Target, a DUF2513 domain-containing protein from Aeromonas: MRKDIDFIKRYLNVFIESDAPYVSMHELIDSGFPIEDETVFFHFLLLVEEGYISSVNLERGDLEKLGVHFISARRPVDWTNTPIRITNDGMEFLESINNDDVFEKLKSIGTQPLSVIKEVGIELIKSYAKKKFGLE

Starting design, an 85-residue minibinder: NPFEQLEAQRERLERIVEELESGEISPERFSQLLDSIIVYLFRLYRQYDNEELDRQIERVLERIRQYRRRYQPLYREYMRRHHHQ

Folding the sequences together gives this model.
Amino acid sequence: MRKDIDFIKRYLNVFIESDAPYVSMHELIDSGFPIEDETVFFHFLLLVEEGYISSVNLERGDLEKLGVHFISARRPVDWTNTPIRITNDGMEFLESINNDDVFEKLKSIGTQPLSVIKEVGIELIKSYAKKKFGLE
Amino acid sequence: NPFEQLEAQRERLERIVEELESGEISPERFSQLLDSIIVYLFRLYRQYDNEELDRQIERVLERIRQYRRRYQPLYREYMRRHHHQ
């Protein structure tokens, strides 16, 4: 399955739009992101791997700590309603892709690792800032 | 006996569904109790290597998924009212 950076952008925006410092699986379901869906689960795994989301106790890289329970590839994942937060790294990534002009350029490298997309996005934002303020 | 432990969780599941439907517990409390059942079921799954037990655990997990889908609108409305109160 190929990653979709537009999907990731929509997913992470649920966290930004929340009034709380976290979201629940119930909120993700209501926003159209049920973890039982294979596309959602795939992108969830990428976000956990990159450390863009974590538990409220700052735990990373552990599905069960984020309330996701996987037994086998032949069955839907199960979930418990553990609070999930966007990390500083995740917010920085989202900021790097939220600008429409930057996002369009990043689509051409959408097959690269998320960390590479983030680094290029940051550099594009810096480049635009230098031109705007004449700091070249 | 893991089959007795599983049967207790199945009975607990049906009891909390009845309690939700009668108004004895809130949708929020119901969700918390479902979570505790799920955690327990995964512990049984990991603790024992038994195909029949695994099949029975999956049936209870599927029933939990069905109840969650049925009561998600109730949970959403409850949280909307109490989160904004």

Binder helices 2 and 3 cover a target loop region running from His69 to Asn81, along with the target's helical residues His26, Ile29, Asp30 and Glu64. All structures and effects on binding described here are computed, not measured. Each variant is built on and compared with the template, the best design so far.

## Variant 1

In silico, p.Glu58Ile/p.Leu61Val should lower affinity for the target. In binder helix 3, Ile58 gives up the glutamate's contact with target Arg75. Val61 still touches target Asp78, but binder Arg65 loses its salt bridge to that residue. Poorer charge pairing may explain the decline.

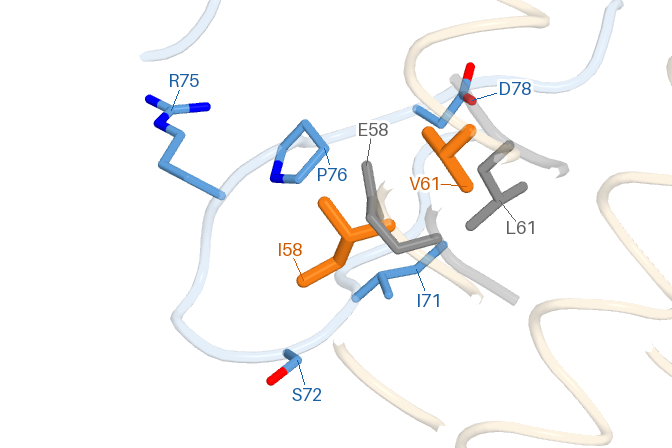
Substitutions p.Glu58Ile/p.Leu61Val near target Ile71, Arg75 and Asp78, with old side chains gray, new ones orange and target residues blue. These views use one predicted model apiece and draw its polar contacts as dashes; some don't hold up in repeat predictions, and the text doesn't count them.

## Variant 2

Carrying p.Ser31Tyr/p.Arg65Val, the binder is predicted to bind far worse than the template. No reliable complex emerges, so only the old contacts offer clues. Binder Ser31 hydrogen-bonds to target His26, where tyrosine may be too bulky, and valine cannot reproduce Arg65's salt bridge to target Asp78.

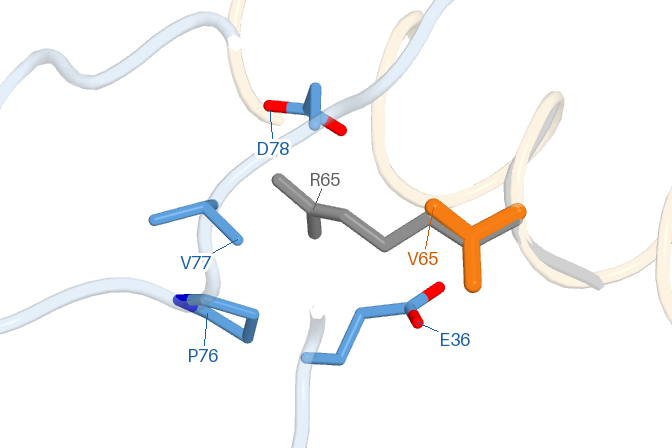
Substitution p.Arg65Val, overlaid on the template's pose, near target Pro76 and Asp78.

## Variant 3

When p.Tyr45Asp/p.Glu58Arg modifies the binder, its predicted affinity falls. Asp45 keeps the contact with target Ile71, but Arg58 finds no lasting partner. Reversing the charge beside target Arg75 plausibly turns attraction into repulsion, although either substitution could contribute.

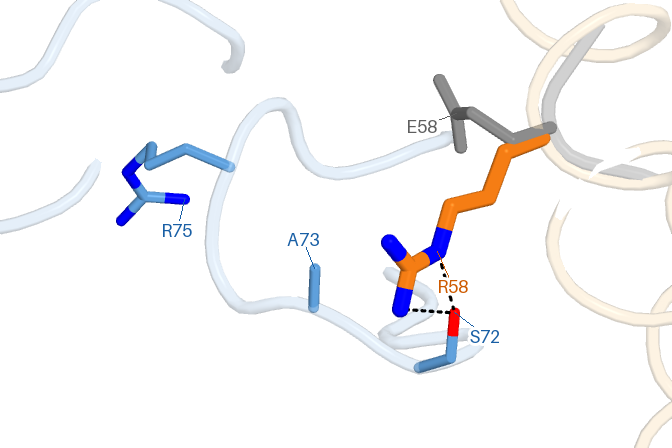
Substitution p.Glu58Arg near target Ser72, Ala73 and Arg75.

## Variant 4

Modelling p.Tyr45Arg/p.Arg46Phe/p.Leu61Trp gives severely impaired binding. The binder cannot be placed with confidence. Phenylalanine lacks the charge that pairs Arg46 with target Glu64, and tryptophan may crowd target Asp78. The role of binder Arg45 cannot be separated from these changes.

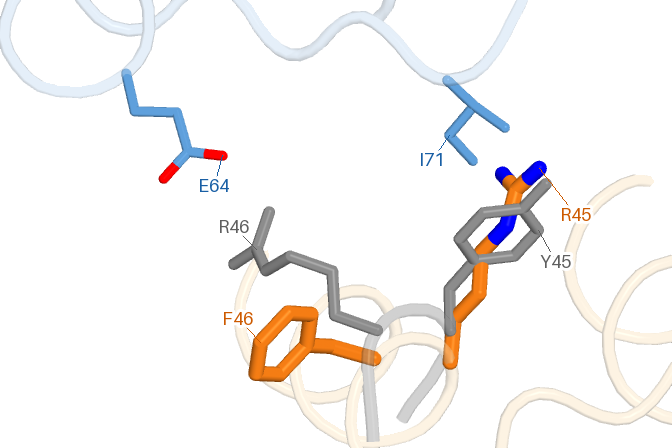
Substitutions p.Tyr45Arg/p.Arg46Phe, overlaid on the template's pose, near target Glu64 and Ile71.

## Variant 5

The entry p.Arg46His/p.Arg68Ile is a large predicted regression from the template. Its bound arrangement is uncertain. In the template, Arg46 pairs with target Glu64, while Arg68 lies against target Trp79 and hydrogen-bonds to its backbone. Short, mostly neutral histidine is probably a poor stand-in, and isoleucine's side chain cannot donate a hydrogen bond.

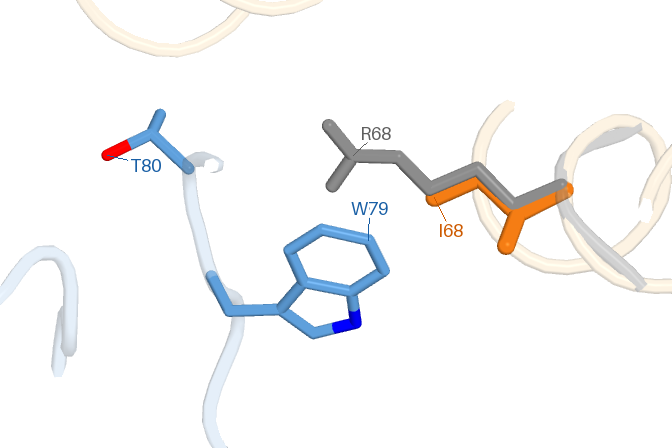
Substitution p.Arg68Ile, overlaid on the template's pose, near target Trp79 and Thr80.

## Variant 6

The computed effect of p.Asp35Ser/p.Phe42Glu/p.Glu58Ser on binding is about neutral, and the template stays. Ser35 preserves the hydrogen bond to the backbone of target Asn81. Glu42 gains one to target His69 but approaches the like charge of target Glu64, and Ser58 loses touch with target Arg75. Gains and losses may cancel.

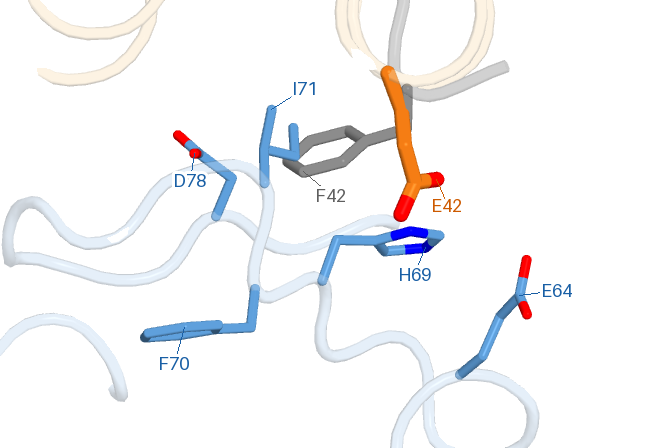
Substitution p.Phe42Glu near target Glu64, His69 and Ile71.

## Variant 7

In silico, p.Leu61His/p.Gln72Ile should weaken binding. His61 adds a hydrogen bond to target Asp78, but Ile72 only grazes the surface where glutamine hydrogen-bonds to target His26 and Asp30. Losing this polar network on binder helix 3 seems to outweigh the gain.

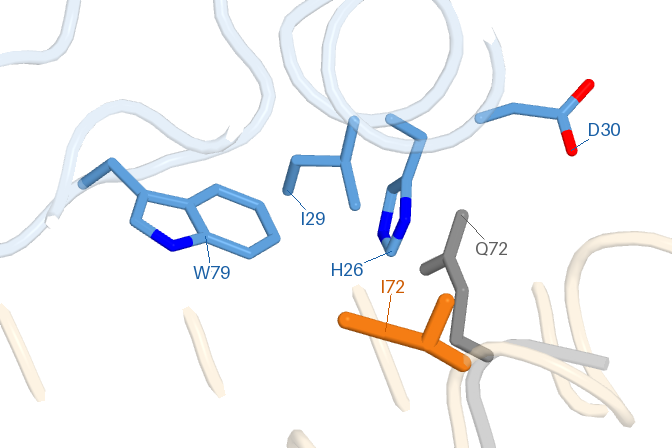
Substitution p.Gln72Ile near target His26, Ile29 and Asp30.

## Variant 8

Carrying p.Tyr45Phe/p.Arg76Gln, the binder is expected to bind much like the template, which is retained. Phe45 still rests on target Ile71, suggesting that the hydroxyl is dispensable. Gln76 replaces a salt bridge to target Asp30 with a hydrogen bond, while binder Arg65 gains a possibly compensating bridge to target Glu36.

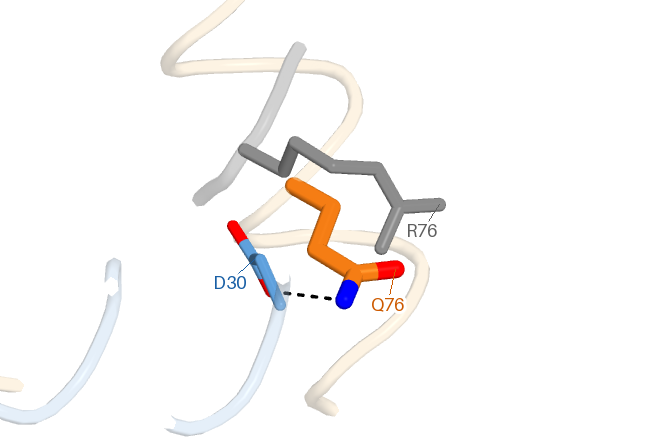
Substitution p.Arg76Gln beside target Asp30.

## Variant 9

Modified by p.Asp35Pro/p.Tyr45Lys, the binder falls sharply in predicted affinity. No dependable pose is found. Template Asp35 contacts target Thr80 and Asn81 from within helix 2, which proline, lacking a backbone amide hydrogen, may distort. Replacing the ring beside target Ile71 with lysine has an unresolved effect.

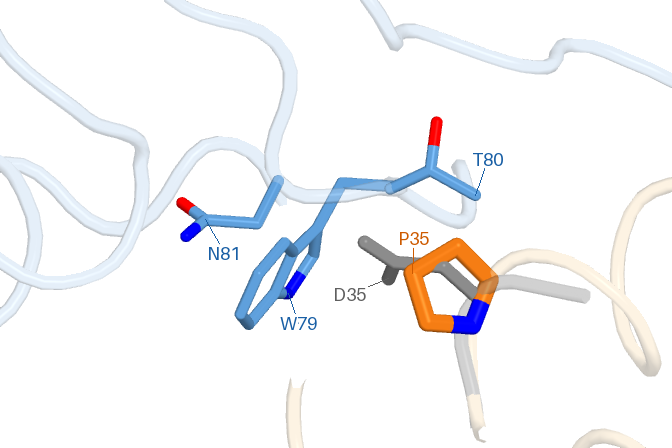
Substitution p.Asp35Pro, overlaid on the template's pose, near target Thr80 and Asn81.

## Variant 10

For p.Tyr45Phe/p.Leu61Tyr, the model indicates impaired binding. Phe45 stays against target Ile71, and Tyr61 now reaches that residue as well as target Asp78. Binder Phe42 meanwhile exchanges target Asp78 for Glu64, so the larger side chain at position 61 may disturb nearby packing.

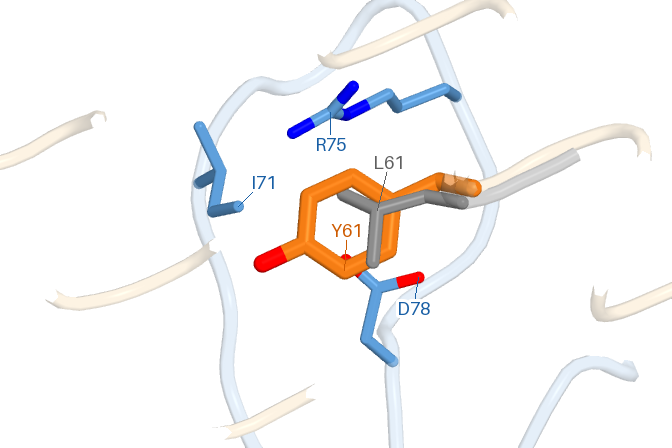
Substitution p.Leu61Tyr near target Ile71, Arg75 and Asp78.

## Variant 11

The pair p.Tyr45Gly/p.Arg68Trp marks a steep computed regression from the template. The binder's placement is unresolved. Glycine removes the side chain that meets target Ile71 and may loosen helix 2, while rigid tryptophan probably cannot mimic arginine's reach to the backbone of target Trp79.

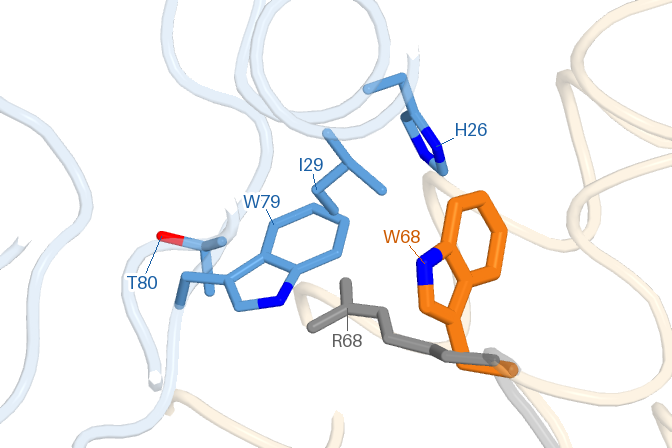
Substitution p.Arg68Trp, overlaid on the template's pose, near target His26, Ile29 and Trp79.

## Variant 12

The predicted effect of p.Phe42His/p.Tyr45Phe on binding is positive, and this variant becomes the template. In helix 2, His42 keeps phenylalanine's contacts with target His69, Ile71 and Asp78, adds target Phe70, and hydrogen-bonds to Asp78. Phe45 still meets target Ile71, and binder Tyr75 gains a hydrogen bond to target Asn81. A ring that both packs and hydrogen-bonds plausibly suits this partly polar patch, though neither substitution is tested alone.

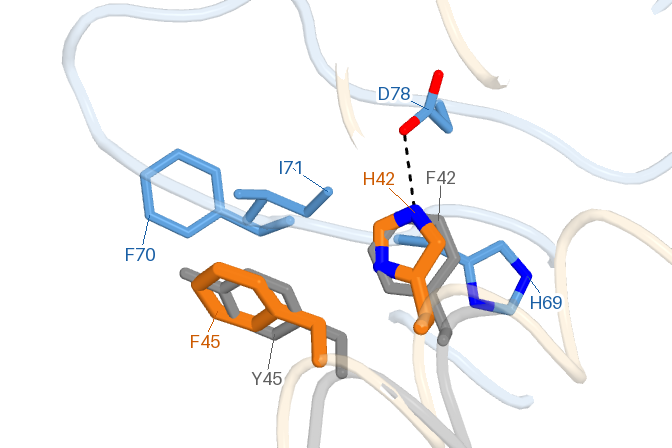
Substitutions p.Phe42His/p.Tyr45Phe near target His69, Phe70, Ile71 and Asp78.

## Variant 13

In silico, p.Ile38Tyr/p.Glu58Gln/p.Arg68Phe should greatly lower affinity. The modelled complex is too uncertain to interpret. Tyrosine may not fit where Ile38 meets target Thr80, glutamine cannot keep Glu58's salt bridge to target Arg75, and phenylalanine cannot supply Arg68's hydrogen bond to target Trp79.

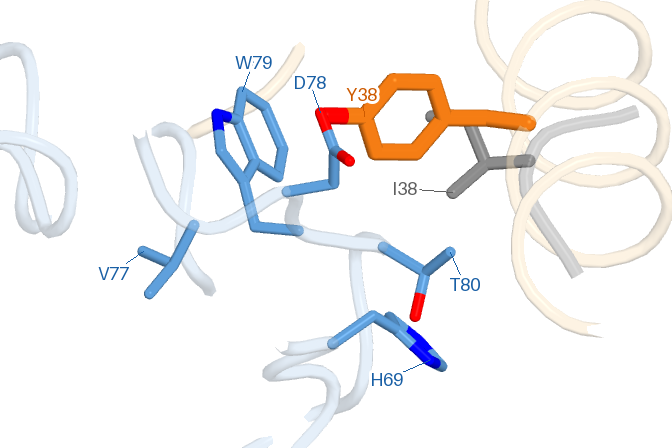
Substitution p.Ile38Tyr, overlaid on the template's pose, near target Asp78, Trp79 and Thr80.

## Variant 14

Carrying p.Ser31Asp/p.Phe45Tyr/p.Gln72Arg, the binder is predicted to bind better than the template, and replaces it. Asp31 keeps serine's hydrogen bond to target His26 and adds packing there. Arg72 retains hydrogen bonding to the same histidine, touches target Ile29, and turns a hydrogen bond with target Asp30 into a salt bridge. The restored Tyr45 stays on target Ile71, while binder His42 loses target Phe70. Better complementarity around the target's His26 and Asp30 is a likely explanation.

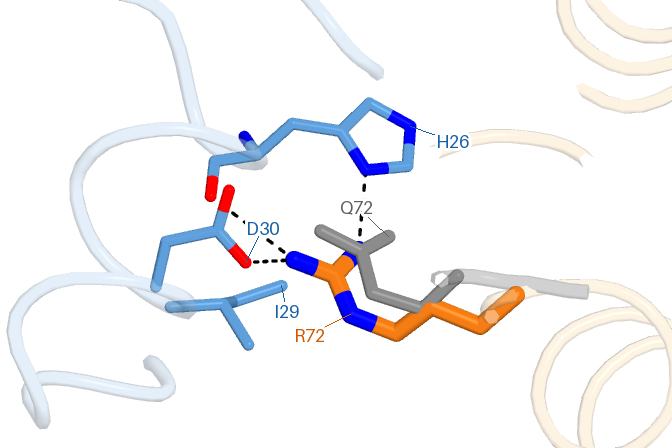
Substitution p.Gln72Arg near target His26, Ile29 and Asp30.

## Variant 15

When p.Leu6Ala/p.Tyr45Arg modifies the binder, its predicted affinity rises, and both substitutions enter the template. Position 6, in helix 1, has no stable target contact before or after. Arg45 lies against target Ile71 as tyrosine does, presumably through its aliphatic stem. Binder Asp54 gains a salt bridge to target Arg75, while Leu61 draws away from target Asp78. The new bridge may help, but the contacts do not show which substitution is responsible.

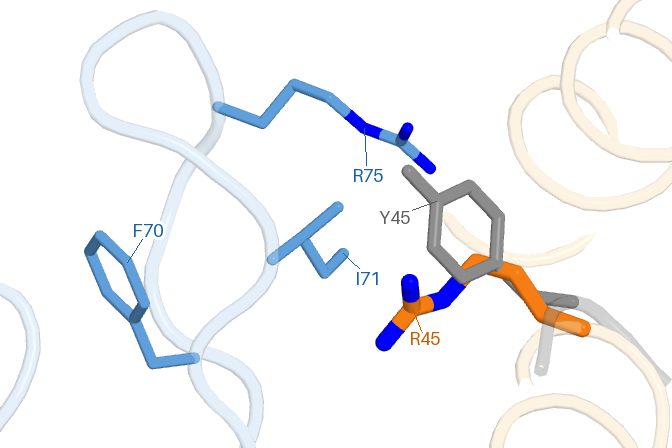
Substitution p.Tyr45Arg near target Phe70, Ile71 and Arg75.

## Variant 16

Modelling p.Glu58Gly/p.Leu61Ile/p.Arg76Thr gives strongly impaired binding. Gly58 loses the salt bridge to target Arg75, and Thr76 loses the one to target Asp30. Ile61, like the leucine it replaces, makes only marginal contact. The missing charge pairs probably matter, and glycine may also destabilize helix 3.

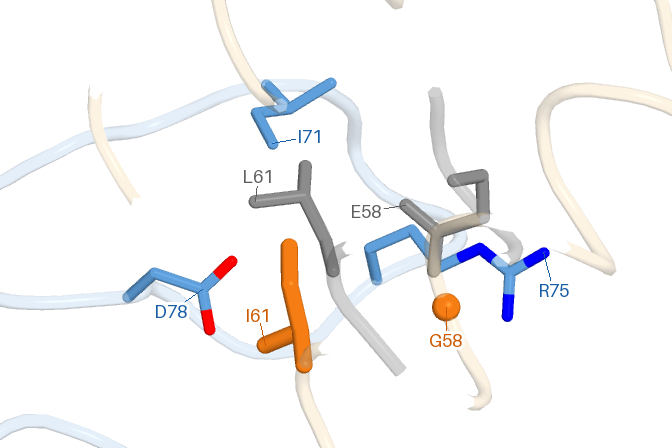
Substitutions p.Glu58Gly/p.Leu61Ile near target Ile71, Arg75 and Asp78.

## What the target wants

The best design is variant 15, which differs from the start by p.Leu6Ala/p.Ser31Asp/p.Phe42His/p.Tyr45Arg/p.Gln72Arg. It has a confidently modelled interface and is predicted to bind far better than the starting design.

Its sequence: NPFEQAEAQRERLERIVEELESGEISPERFDQLLDSIIVYLHRLRRQYDNEELDRQIERVLERIRQYRRRYRPLYREYMRRHHHQ

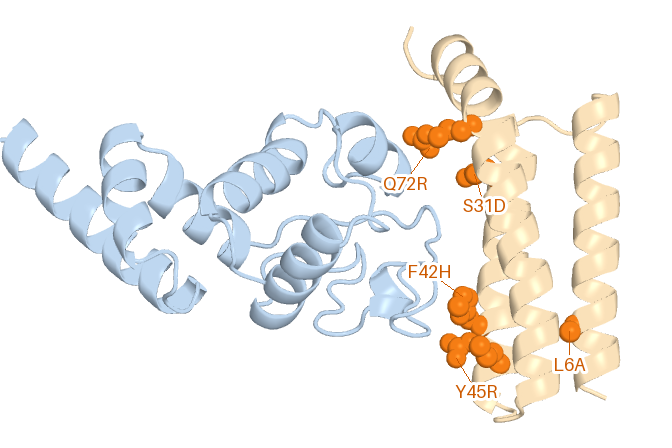
The final complex, with the target pale blue, the binder pale orange and side chains that differ from the start as orange spheres.

The predictions favor a binder that complements the target's charges. Arginines at binder positions 46 and 65 meet target Glu64 and Asp78, those at 72 and 76 meet target Asp30, and acids at 54 and 58 meet target Arg75. Binder Asp31 and Tyr75 engage target His26, while Asp35 and Arg68 hydrogen-bond to the target loop's backbone. Some polar replacements are tolerated in combination, namely serine at 35 and 58 and glutamine at 76.

For packing, the predictions favor keeping Ile38 against target Thr80, a hydrogen-bonding ring at 42 near target His69 and Asp78, and a long or aromatic side chain at 45 against target Ile71. They argue against proline or glycine in the interface helices, large rings at 38, 61 and 68, a positive charge at 58, and hydrophobic replacements at 46, 65, 68 and 72. These cautions are inferred from combined substitutions, and Arg45, present in both a much poorer variant and the best one, shows how much the accompanying changes can matter.